The target is a Staphylococcaceae protein of the polyketide cyclase / dehydrase and lipid transport family, possibly a single domain of it: MEIYSYQNDKLEASPEDVFAVINDDEQLKNIFSILKDIEYNTKGKRSKGTKFRITLGVRNKTYRFRNEITEYDENRRIVMKTKLKQGVITTLFNVEPSGTCTKLTVQSLIESGMGVRVFAMTAKPVVRSVMNKEMKKLEDAVAAESSL

The starting design is a 94-residue minibinder: NEKKKKLFKVAEKLIAALEELEETGALDDDEIAEKLLVKFFDIAEKFPLFDDDDDDDDDEFDEDDIESVKDDIEDLLDLVEELLKKNKKKKKKQ

Here is the predicted structure of the unmutated complex.
């Protein structure tokens, strides 16, 4: 079941520059207001099998999630899985050329039992609103780097 | 069982209320969206984070978990319904 989808095929930056923003923890933490921290279980660069914990913060509360990268194709694609006790969220980041621009696709899917799935359905409008604003900030950050 | 049926019934009401709230544009307000997001994250933590050596048969809500999630969804529904009332009053200017 899809819980979030984003696409923009008019990013005015190279695929490499777009991917570099997505792949840079410090830039992501500066862009996304809800992303407070990223902690890795393994050292080194991101690759298939890299496990990490993210810390999200909203208002005065924090929430932590464990993740694993299941696909990593530099400058093109990252797939990660967020494991819940009763489900899995799969998130895909896909970067590809689009004429003189770049297309960025972000998609999150949930696989779970009925209880978690119903809850995720109720969350979709709020997730869409919050994440679209965060993605707008990413777009602005990518545009700013290309201009400088 | 009956507790699961009650949970799904409240969740259906919440889905409809949130879709209506989205149509009003209220979710464009950061304060509203963030308040609701906190509620959803708090409920999500009750579905435990990744870890721990649960066996294959430990993938269901027990009765305490079902009741706790249902109560949280009811509280969230009450909040969304109050937000809908406020936004309908604002639109009533026409």
């Amino acid at each position: 079941m899809e819980i979030y989808s984003y696409q923009n095929d008019k990013l005015e930056a190279s695929p490499e520059d777009v991917f570099a923003v997505i792949n840079d923890d410090e830039q992501l933490k500066n862009i996304f207001s809800i992303l407070k921290d990223i902690e890795y279980n393994t050292k080194g660069k991101r690759s298939k099998g890299t496990k990490f914990r993210i810390t999200l913060g909203v208002r005065n509360k924090t929430y932590r999630f464990r993740n694993e990268i299941t696909e990593y194709d530099e400058n093109r694609r990252i797939v990660m899985k967020t494991k819940l006790k009763q489900g899995v969220i799969t998130t895909l980041f896909n970067v590809e050329p689009s004429g003189t621009c770049t297309k960025l696709t972000v998609q999150s899917l949930i696989e779970s039992g009925m209880g978690v799935r119903v809850f995720a359905m109720t969350a979709k409008p709020v997730v869409r609103s919050v994440m679209n604003k965060e993605m707008k900030k990413l777009e602005d950050a990518v545009a700013a780097e290309s201009s400088l | 069982n009956e507790k699961k049926k009650k949970l799904f019934k409240v969740a259906e009401k919440l889905i409809a209320a949130l879709e209506e709230l989205e149509e009003t544009g209220a979710l464009d307000d950061d304060e509203i969206a963030e308040k609701l997001l906190v509620k959803f994250f708090d409920i999500a933590e009750k579905f435990p984070l990744f870890d721990d050596d649960d066996d294959d048969d430990d993938d269901e809500f027990d009765e305490d978990d079902i009741e706790s999630v249902k109560d949280d969804i009811e509280d969230l529904l009450d909040l969304v319904e109050e937000l809908l009332k406020k936004n309908k009053k604002k639109k009533k200017k026409q």

The site centres on a largely hydrophobic helical stretch of the target, from Met114 to Lys133, with neighbouring strands carrying Val58 and Tyr63 and a loop carrying Lys85. Several arginines and lysines add positive charge. The binder engages this surface with its first two helices and adjoining loops. All structures and outcomes here are computed predictions rather than measurements. Each variant is compared with the baseline, the best design so far.

With p.Phe40Leu, the binder is predicted to bind about as before. In binder helix 2, Phe40 lies against target Phe119, Thr122, Ala123 and Val126. Leucine keeps all but Thr122, so a smaller hydrophobe seems adequate here. The baseline keeps phenylalanine.

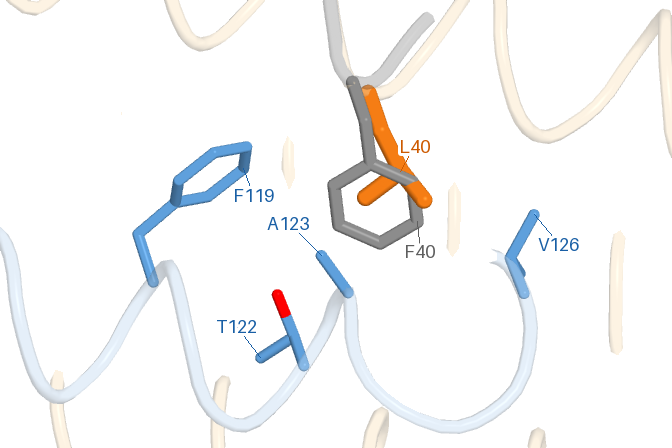
The p.Phe40Leu change, with the old side chain gray, the new one orange, and target Phe119, Thr122, Ala123 and Val126 blue. Only one of the repeated predictions is pictured each time, with dashes for its possible hydrogen bonds; the description keeps to bonds found in a majority of the models.

For p.Phe50Val, the modelled result is parity with the baseline. This binder loop residue only grazes target Leu84, and valine likewise brushes Leu84 and Lys85, so there is apparently little packing to lose. The change is not kept.

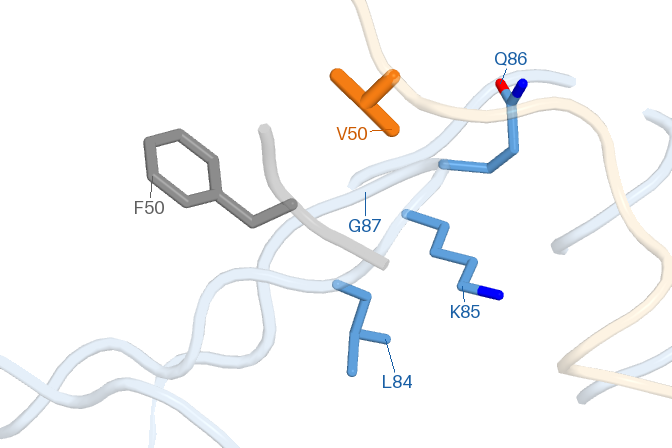
The p.Phe50Val change near target Leu84, Lys85, Gln86 and Gly87, with the old binder superposed on the new pose.

If the binder carries p.Leu14Glu, it is expected to bind less strongly. Either side chain reaches target Thr122 from helix 1, and binder Lys4 and Leu7 even gain contacts with target Met114 and Val118. The likely cost is partly burying a carboxylate against a mostly nonpolar surface. Leucine stays.

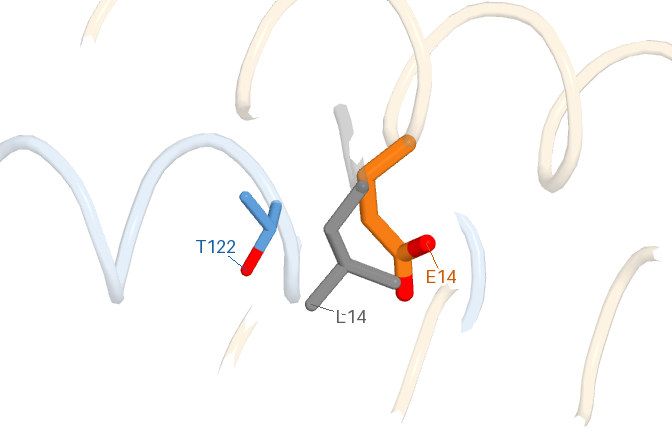
The p.Leu14Glu change beside target Thr122.

The predicted outcome for p.Asp58Val is a wash. Aspartate, in the binder's acidic loop, has no stable partner on the target, and valine only skims target Gln86. The baseline stands.

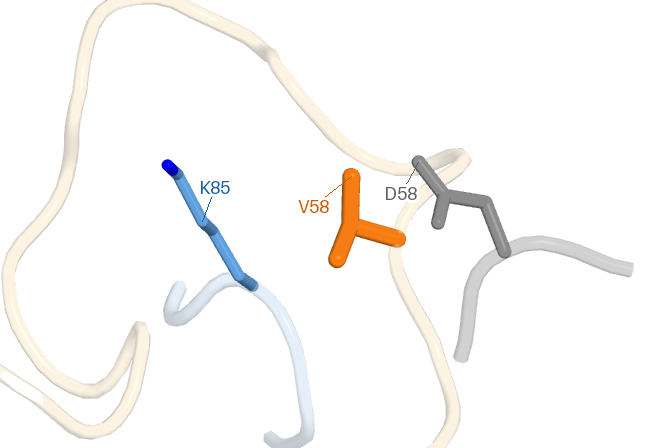
The p.Asp58Val change, shown with target Lys85.

The p.Asp28Leu variant is much like the baseline in computed binding. This binder loop position hydrogen-bonds to target Lys133 through its backbone, which leucine does too, probably explaining the indifference. Aspartate is retained.

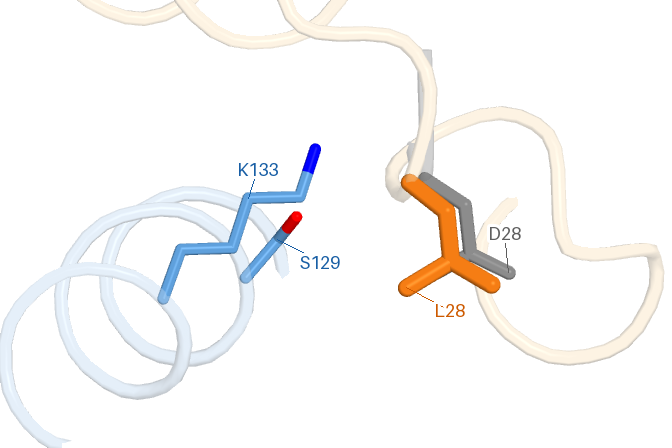
The p.Asp28Leu change with target Ser129 and Lys133.

With p.Leu27Glu, the binder is predicted to bind far less readily. Leu27, in the loop between binder helices 1 and 2, rests on target Pro125 and Val126 while its backbone hydrogen-bonds to target Ser129. The variant cannot be placed reliably on the target, so its contacts are unknown. Plausibly, the charge removes a hydrophobic anchor that seats the loop. The change is dropped.

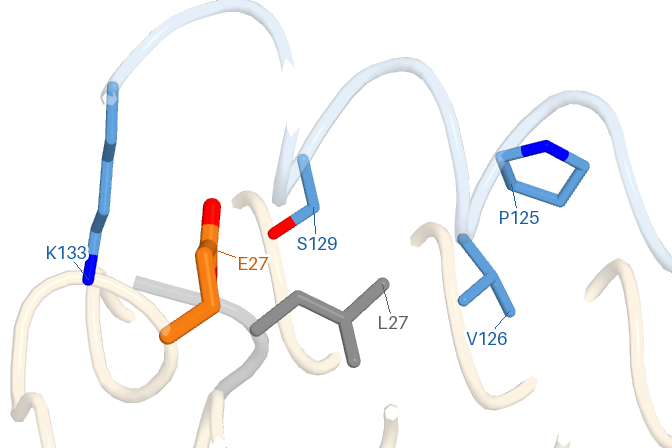
The p.Leu27Glu change with target Pro125, Val126, Ser129 and Lys133.

For p.Asp51Asn, predicted binding comes out level with the baseline. The binder's loop aspartate has only a glancing contact with target Arg66, and asparagine makes no lasting contact, so this charge appears dispensable. The baseline is unchanged.

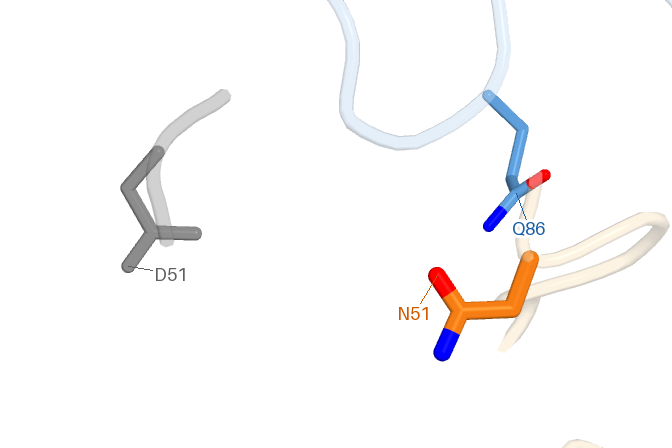
The p.Asp51Asn change near target Gln86, with the old binder overlaid on the new pose.

Given p.Lys35Asp, the binder is expected to bind about as strongly. In helix 2, a lysine that scarcely meets target Arg59 becomes an aspartate that forms a salt bridge with it, as binder Glu34 now does too. Meanwhile binder Phe41 loses target Phe65. That loss may offset the bridges, or exposed ion pairs may simply be worth little. Lysine stays.

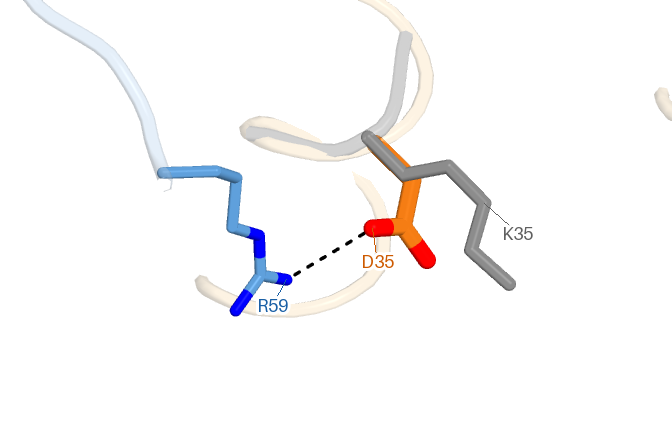
The p.Lys35Asp change beside target Arg59.

Against the baseline, the computed outcome for p.Asp59Glu is a draw. The longer side chain trades a faint contact with target Gln86 for a salt bridge to target Lys85. Coming from a presumably mobile binder loop, that pairing may barely repay the cost of ordering it. It is not carried forward.

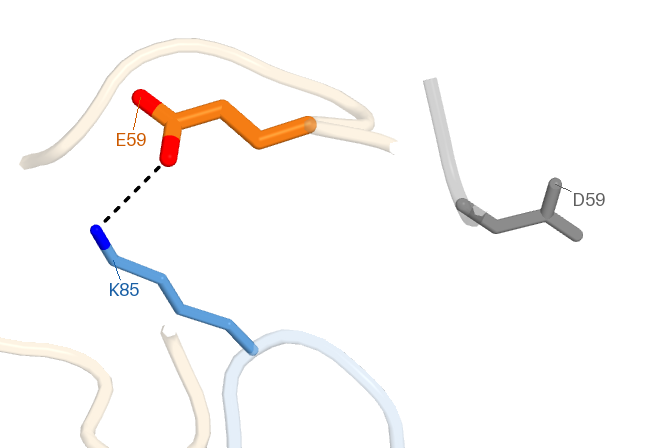
The p.Asp59Glu change and target Lys85, with the old binder superposed on the new pose.

The p.Phe47Met variant is predicted to bind much as the baseline does. Just past binder helix 2, Phe47 contacts target Val116 and Phe119. Methionine keeps Phe119, loses Val116 and adds a backbone hydrogen bond to target Gln86, apparently an even trade. Phenylalanine remains.

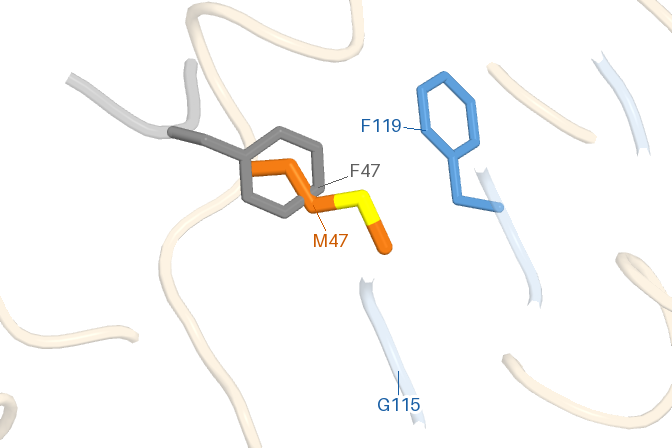
The p.Phe47Met change with target Gly115 and Phe119, the old binder overlaid on the new pose.

With p.Leu18Ala, modelled binding is about as before. In binder helix 1, leucine touches target Thr122, whereas alanine meets target Pro125. Bulk seems unnecessary here, but removing it brings no advantage, and the starting design is still the baseline.

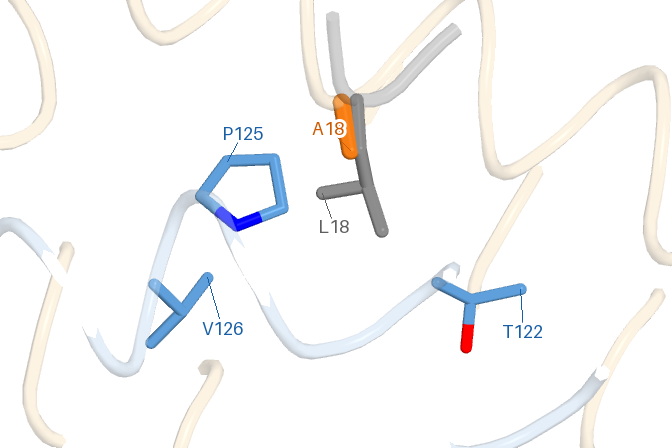
The p.Leu18Ala change with target Thr122, Pro125 and Val126.

For p.Ala44Phe, the predicted result is a gain over the baseline. Near the end of binder helix 2, alanine reaches only target Phe119. The ring instead spans target Leu84, Gln86, Ile110 and Val116, suggesting that it fills a largely nonpolar recess between the target's helix and strands. Nearby, binder Leu49 settles against target Lys85, and binder Phe50 pairs with that lysine backbone to backbone. Binder Lys35 also gains contact with target Arg59, while binder Glu45 leaves target Tyr63. This variant becomes the baseline.

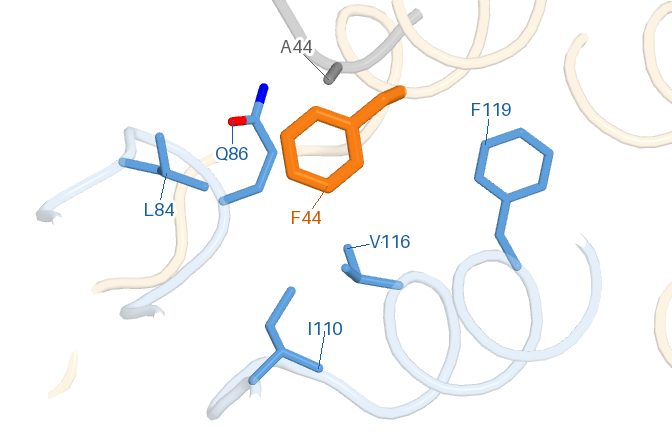
The p.Ala44Phe change among target Leu84, Gln86, Ile110, Val116 and Phe119.

If p.Phe40His is added, the binder is expected to bind more strongly. Histidine preserves the ring's packing against target Phe119, Thr122 and Ala123, and adds hydrogen bonds to both the backbone and the side chain of Thr122. Target Val126 loses contact with this residue and with binder Leu27, while binder Phe44 engages target Ile110 more steadily. Since leucine merely matched phenylalanine, albeit in the earlier background, the advantage probably lies in a ring that can both pack and satisfy polar groups. The new baseline carries p.Ala44Phe + p.Phe40His.

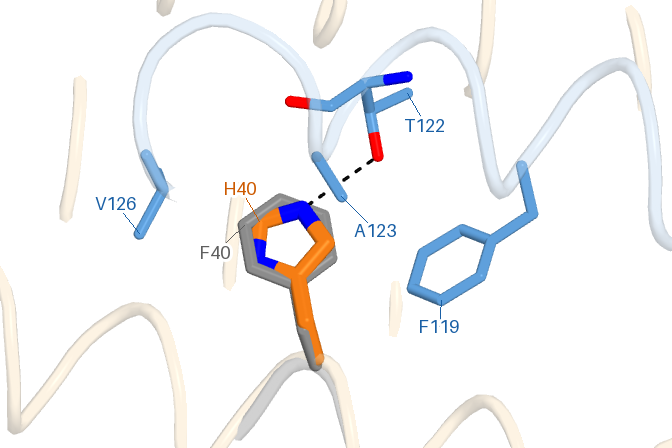
The p.Phe40His change with target Phe119, Thr122, Ala123 and Val126.

The modelled outcome for p.Asp42Glu is neither gain nor loss. Aspartate in binder helix 2 forms a salt bridge with target Lys61; glutamate hardly touches that lysine, though binder Val38 now packs against it. Again an ion pair appears to count for little, and the change is set aside.

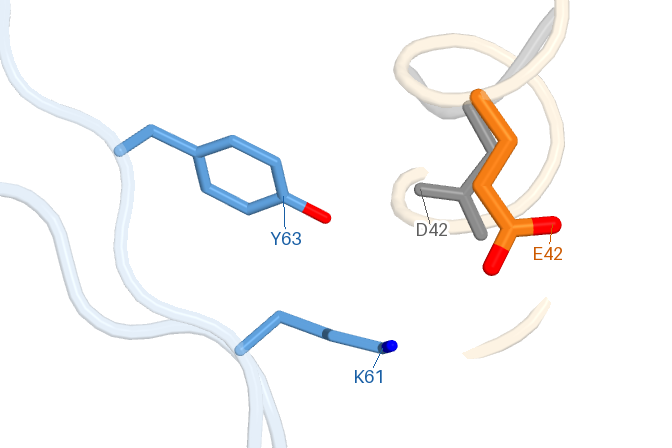
The p.Asp42Glu change with target Lys61 and Tyr63.

The p.Phe44Ser variant is predicted to be a weaker binder than the baseline. Serine keeps this position's backbone hydrogen bond to target Gln86 but gives up the packing against target Leu84, Gln86, Ile110 and Val116. A new contact between binder Phe50 and target Gly115 does not make up for it. With alanine and serine both inferior to phenylalanine, filling the recess looks like what matters. Phenylalanine stays.

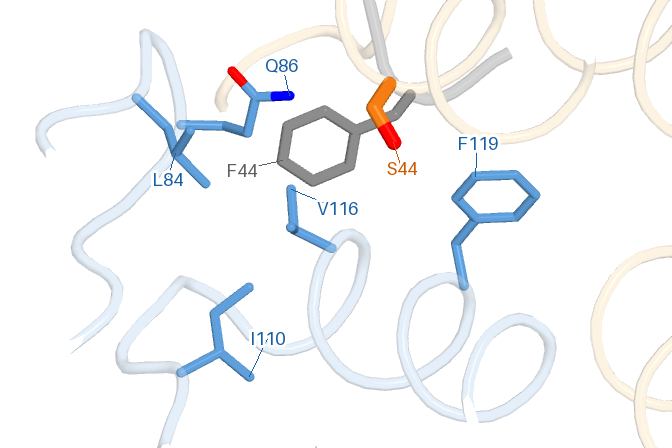
The p.Phe44Ser change among target Leu84, Gln86, Ile110, Val116 and Phe119.

With p.Phe50Tyr, the binder is predicted to bind about as readily as before. In the current baseline, binder Phe50 has no persistent target contact. Tyrosine makes a backbone-to-backbone hydrogen bond with target Lys85 and lies along target Gln86, Gly87, Glu111, Ser112 and Gly113. The contacts do not explain why this brings no gain. The change is not adopted.

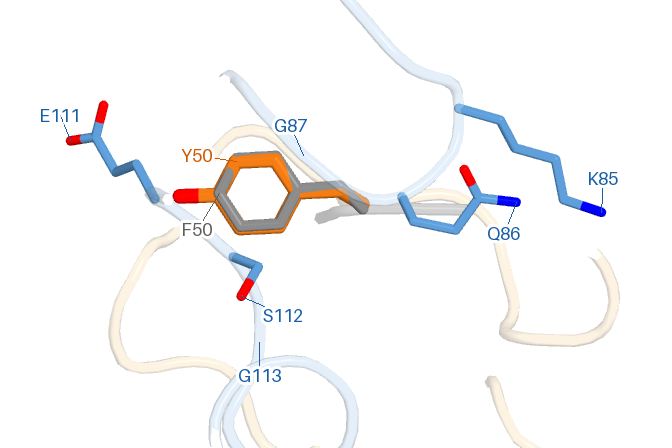
The p.Phe50Tyr change with target Lys85, Gln86, Gly87, Glu111, Ser112 and Gly113.

The best design overall is p.Phe40His + p.Ala44Phe, which has a confidently modelled interface and is predicted to bind far better than the start: NEKKKKLFKVAEKLIAALEELEETGALDDDEIAEKLLVKHFDIFEKFPLFDDDDDDDDDEFDEDDIESVKDDIEDLLDLVEELLKKNKKKKKKQ

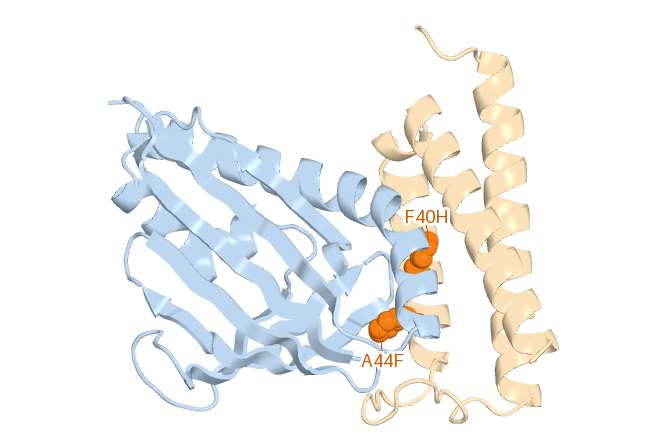
The final complex, target pale blue and binder pale orange, with binder His40 and Phe44 as orange spheres.

For this target, the predictions favor a large hydrophobic side chain at binder position 44, reaching target Leu84, Ile110 and Val116, and a histidine at binder position 40 that packs against the target helix while hydrogen-bonding to its Thr122. They also favor keeping the leucines at binder positions 14 and 27. Binder Ile15, Leu36, Leu37, Val38, Phe41 and Ile43 supply further nonpolar packing, although no variant tests them, and binder positions 18 and 47 tolerate the other nonpolar residues tried.

The changes to avoid are a small residue at binder position 44 and an acidic one at 14 or, above all, 27. Extra salt bridges to target Arg59 or Lys85, and the substitutions tried in the binder loop from position 50 to 59, leave predicted binding about where it was. What the predictions reward is close packing on and beside the target helix, with polar groups placed where they have a partner.